User: A phenylalanine projects from a helix of a bacterial DUF5615 domain-containing protein, and a 94-residue minibinder is modelled against it.

Target: MKLLFDENISSKLVKFILDDFPESSHIDYLKMQGTTDLNIWEYAKKYGYTIVSKDNDFRQRIFLFGPPPKVIWLSVGNGGTKVIKALLLKRTIEIKKFLEDPTEGLLVLER

Starting binder: QAYLRVLTREELRRIARVAARQLARLVEAGESEERIDRLIDVALETAGEIIVRQNRGAAARSPRGRRLIRRALRRIRRLLLRALRRLRRRRRRQ

How do they meet?

Expert: The binder's first two helices surround that phenylalanine, the target's F63, with I15, V18, A43 and T46, while charged side chains reach toward the edges of the site. Every structure and outcome here comes from computation, with nothing measured in an experiment.

User: Would the binder mutation R53K help or hurt the interaction?

Expert: Neither, really, according to the prediction. On the binder's second helix, R53 forms a salt bridge with the target's D57 and a hydrogen bond with its Q60. Lysine, also long and positive, makes the same bonds, which probably explains the tie. The starting design stays.

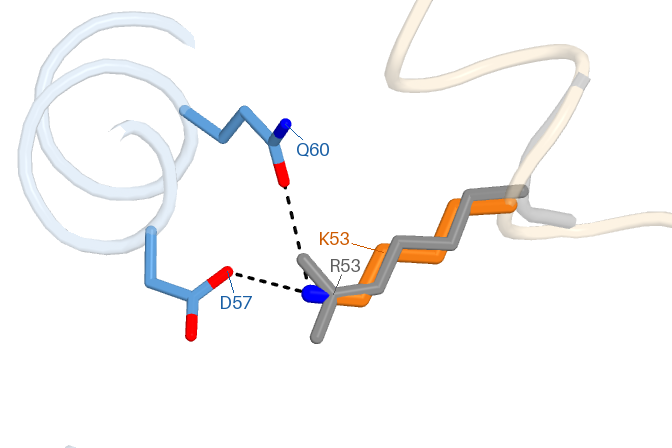
R53K beside target D57 and Q60, with the old side chain gray, the new one orange and target residues blue. Only one of the repeated predictions is pictured each time, with dashes for its possible hydrogen bonds; some don't hold up in repeat predictions, and the text doesn't count them.

User: Does E11L with R53E improve binding, or is it a liability?

Expert: It's a predicted liability. Binder position 11, on the first helix, only grazes the target's L64 either way. Glutamate at 53 loses the bonds to target D57 and Q60, plausibly because it and the aspartate are both negative, though neither mutation is tested alone. Both are dropped.

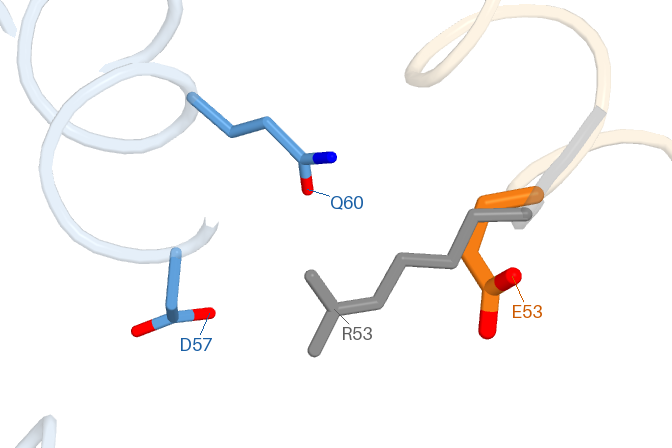
R53E with target D57 and Q60.

User: Is the R38M and V42F candidate likely to gain or lose affinity?

Expert: It's predicted to lose a great deal. On the second helix, methionine gives up R38's hydrogen bond to target S75 and salt bridge to target E110. The binder's V42 rests against the target's V108, and phenylalanine also reaches its R59, F63 and W73. Lost polar bonds, crowding by the ring, or both could be responsible, and neither mutation is kept.

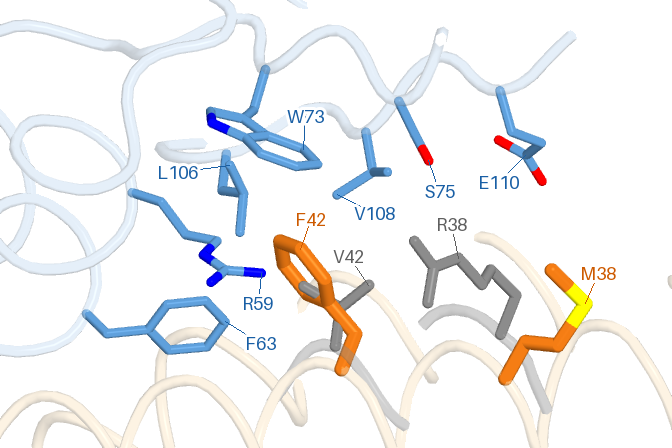
V42F and R38M among target R59, F63, W73, S75, V108 and E110.

User: Would E31A help or hurt?

Expert: It's expected to hurt. The binder's E31 sits in a loop near the target's E94, so alanine removes an apparent repulsion. However, binder R38 loses its salt bridge to target E110, and binder R35 pairs with E110 while losing its hydrogen bond to the target's V108 backbone. Perhaps E31 helps orient these arginines, and it stays.

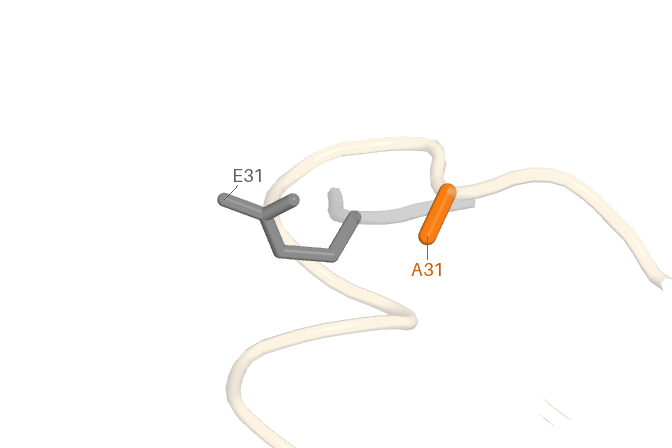
E31A, with no target residue close enough to draw.

User: Is T46D an improvement or a liability?

Expert: A severe liability, as modelled. On the second helix, T46 hydrogen bonds to the target's R59 and nestles against its R59, Q60 and F63. The aspartate candidate cannot be placed reliably on the target, so its contacts are unknown. Burying a charge beside an aromatic ring may cost more than the nearby arginine repays. The mutation is discarded.

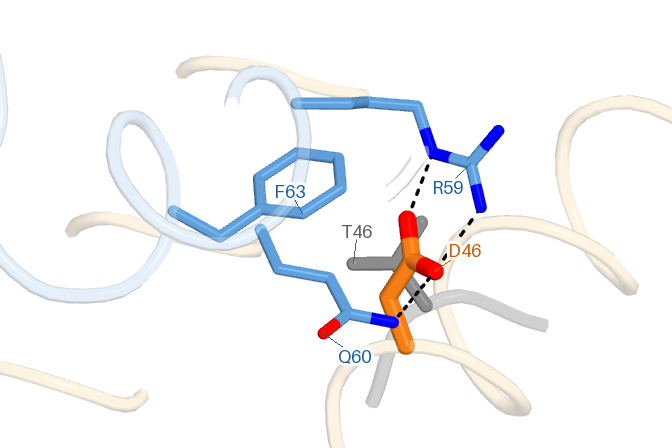
T46D with target R59, Q60 and F63.

User: Assess whether I15N is likely to gain or lose affinity.

Expert: It's expected to lose affinity. On the first helix, I15 lies against the target's F63, and asparagine does too, so the contacts alone don't explain the loss. A polar amide is presumably a poorer partner for the ring than a hydrocarbon side chain. Isoleucine remains.

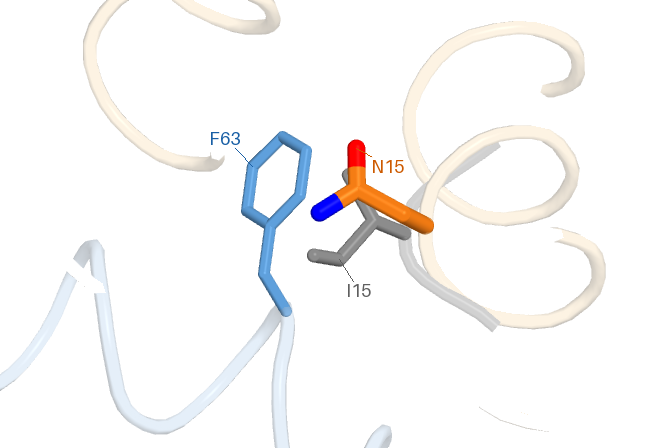
I15N beside target F63.

User: Would I15Y together with E49Y help or hurt?

Expert: Hurt badly, the prediction says. Tyrosine at 15 still touches the target's F63. On the second helix, E49 has a salt bridge to target R59 and a hydrogen bond to target Q60, whereas tyrosine merely leans on the target's N56 and Q60. Losing those bonds may matter, as may the extra bulk at 15. New salt bridges from binder R21 to target D101 and E104 don't rescue the candidate.

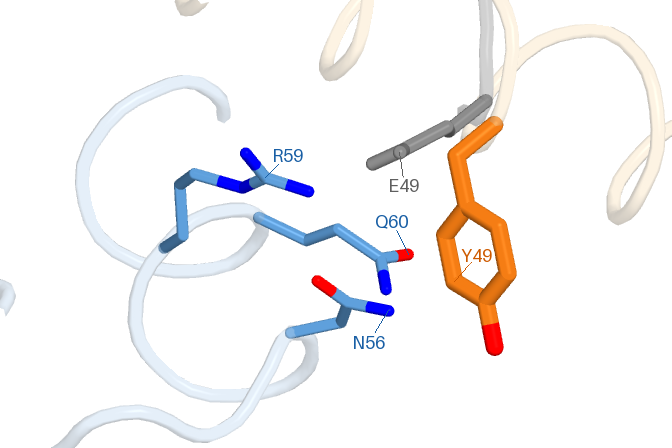
E49Y with target N56, R59 and Q60.

User: Does V42G improve binding, or is it a liability?

Expert: It's a large predicted liability. The binder loses valine's contact with the target's V108, and glycine only skims its R59. Glycine probably leaves a gap and makes the helix more flexible. The starting sequence is still the best design so far.

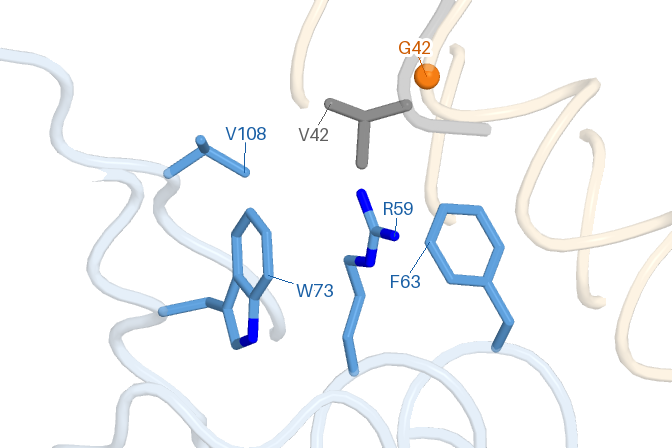
V42G with target R59, F63, W73 and V108.

User: Is R14F with A19F likely to gain or lose affinity?

Expert: Likely to lose it, as modelled. On the first helix, R14 hydrogen bonds to the target's L64 backbone and lies along its L64 and F65. Phenylalanine cannot make that bond and meets target F63 instead. Binder position 19 goes from brushing F63 to pressing against it and target L106. Binder R35 and R38 also lose hydrogen bonds, so the added rings may shift the fit. Neither is kept.

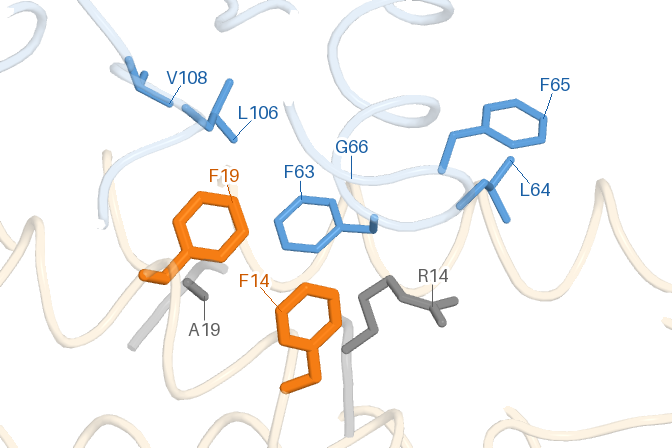
R14F and A19F with target F63, L64, F65, G66, L106 and V108.

User: Would T46S help or hurt the interaction?

Expert: It's predicted to help. Serine keeps threonine's hydrogen bond to target R59 and its contact with target F63, but no longer presses against the target's R59 and Q60. Binder V42 now settles against R59. Shedding a methyl group while keeping an uncharged hydroxyl may let the helix seat more comfortably. This becomes the best design so far, and T46S carries forward.

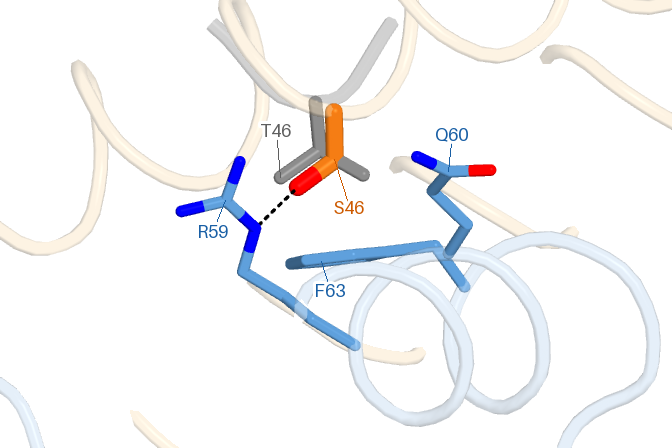
T46S with target R59, Q60 and F63.

User: On that background, do R53K and L87I improve binding, or are they a liability?

Expert: Neither; the computed effect is neutral. Lysine preserves the bonds to target D57 and Q60 and avoids arginine's close approach to the target's positive R61, without evident benefit. Binder position 87, on the third helix, makes no lasting contact either way. Neither mutation is adopted.

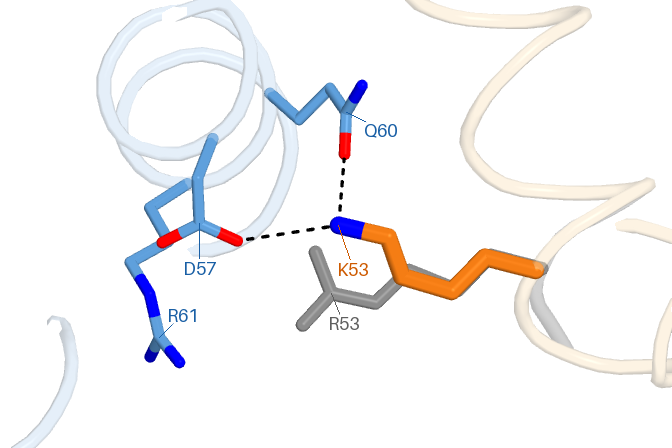
R53K with target D57, Q60 and R61.

User: Assess whether L4F with R56P is likely to gain or lose affinity.

Expert: Likely neither; predicted affinity holds. Both positions lie in binder loops and don't engage the target before or after, which may be why such different side chains are tolerated. The best design so far is unchanged.

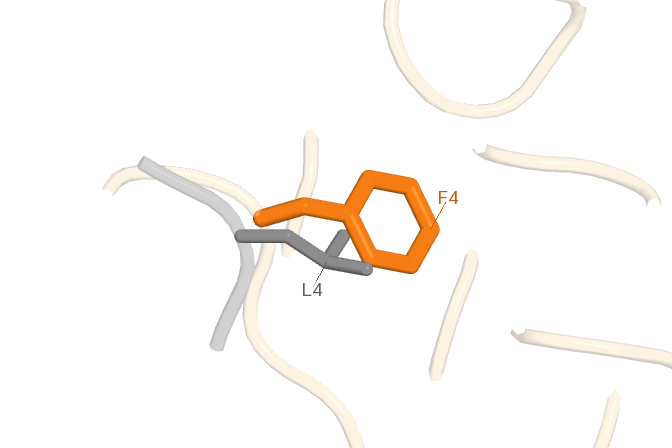
L4F, with no target residue near enough to show.

User: Would R14Y with Q22W help or hurt?

Expert: The pair is predicted to hurt greatly. On the binder's first helix, R14 hydrogen bonds to the target's L64 backbone, while Q22 touches target L107 and hydrogen bonds to the target's V108 backbone. With both replaced, no dependable bound arrangement emerges, so the new contacts are unknown. The large rings may not fit, but their effects can't be separated. Both are dropped.

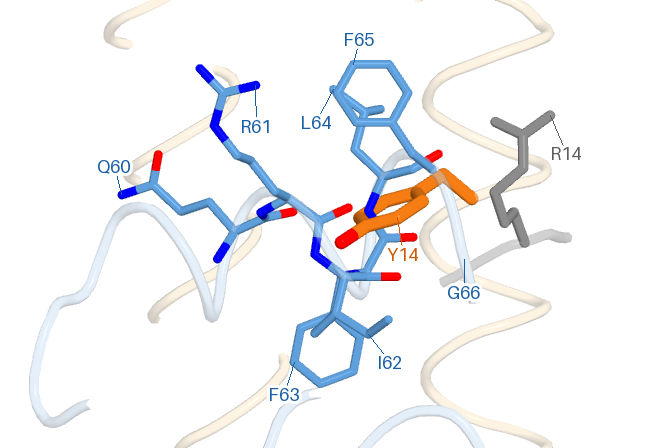
R14Y, with the candidate laid onto the earlier design's pose, beside target residues Q60 through G66.

User: Does R56P alone improve binding, or is it a liability?

Expert: Neither; it's neutral in the prediction. Arginine and proline both stay out of the interface, and the binder's loop seems to accommodate proline's restricted backbone. The mutation isn't carried forward.

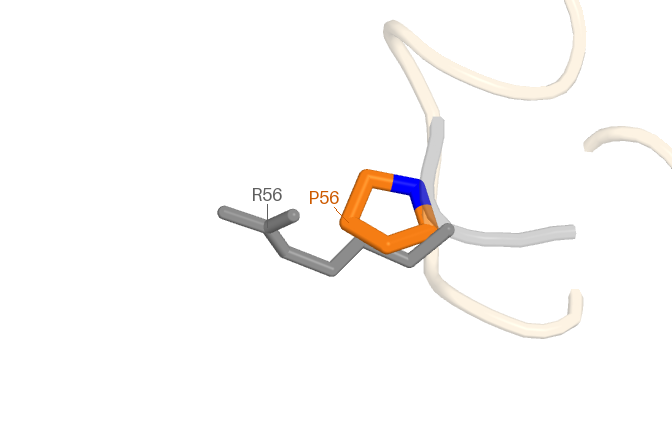
R56P, with no target residue close enough to appear.

User: Is Q22A with R53K likely to gain or lose affinity?

Expert: It's predicted to gain affinity. Alanine gives up glutamine's contacts with target L107 and V108 and only brushes the target's E104 and L106. Lysine again keeps the bonds to target D57 and Q60 while avoiding target R61. Elsewhere, binder R21 gains a salt bridge to target D101, and binder R14 reaches target G66. Since the earlier candidates with R53K are neutral, Q22A may contribute by letting the first helix settle closer, but it isn't tested alone, so the gain belongs to the pair. Both join T46S in the best design so far.

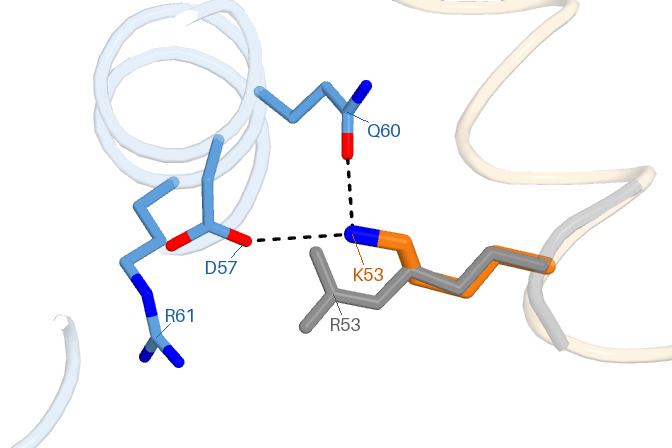
R53K next to target D57, Q60 and R61.

User: Would adding L39I and D41E help or hurt?

Expert: Neither, really, as computed. On the binder's second helix, L39 only skims the target's L106 and V108, and isoleucine sits more firmly against V108. Binder position 41 has no lasting target contact with either acid. Both swaps preserve the side chain's character, which may explain the tie, and neither is kept.

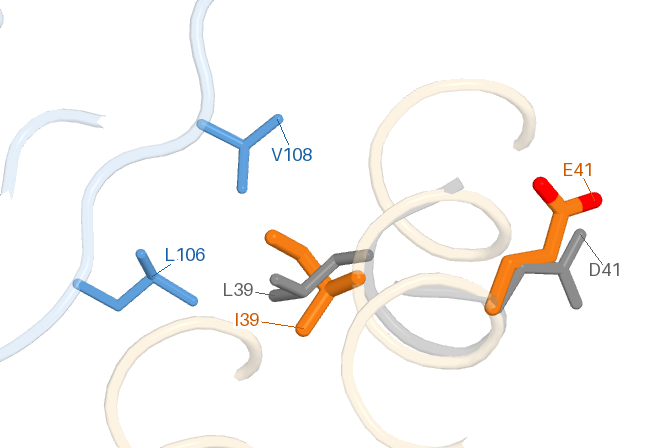
L39I and D41E with target L106 and V108.

User: Which design comes out best overall?

Expert: The one carrying Q22A, T46S and R53K. It is predicted to bind far better than the start, and its interface is modelled with confidence.

Final binder: QAYLRVLTREELRRIARVAARALARLVEAGESEERIDRLIDVALESAGEIIVKQNRGAAARSPRGRRLIRRALRRIRRLLLRALRRLRRRRRRQ

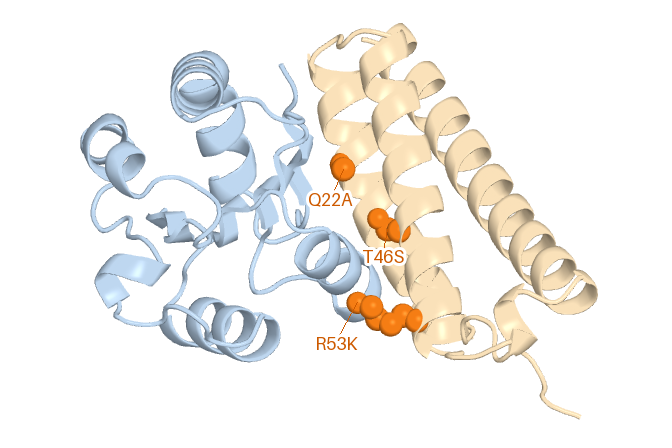
The whole final complex, with the target pale blue, the binder pale orange and the side chains changed by Q22A, T46S and R53K as orange spheres.

User: What does this target want from a binder?

Expert: The predictions favor compact, uncharged side chains around the target's F63: binder I15, V18 and A43, with V42 alongside and a small hydroxyl at 46 to bond with target R59. Serine does better there than threonine.

Around that core, they favor complementary charges. Binder E45 and E49 pair with target R59, and lysine or arginine at binder position 53 pairs with target D57. The binder's R21, R25, R35 and R38 meet the target's D101, E104, E94 and E110, respectively, while binder R14 bonds to the target's L64 backbone. Alanine is favored at binder position 22, at least together with K53, and binder E31 is worth keeping despite its acidic neighbor.

On the binder, the predictions argue against aspartate at 46, glycine at 42 and asparagine at 15. Less certainly, because those mutations come in pairs, they also argue against a negative charge at 53, losing the charges at 38 and 49, and adding bulky aromatic rings to the interface.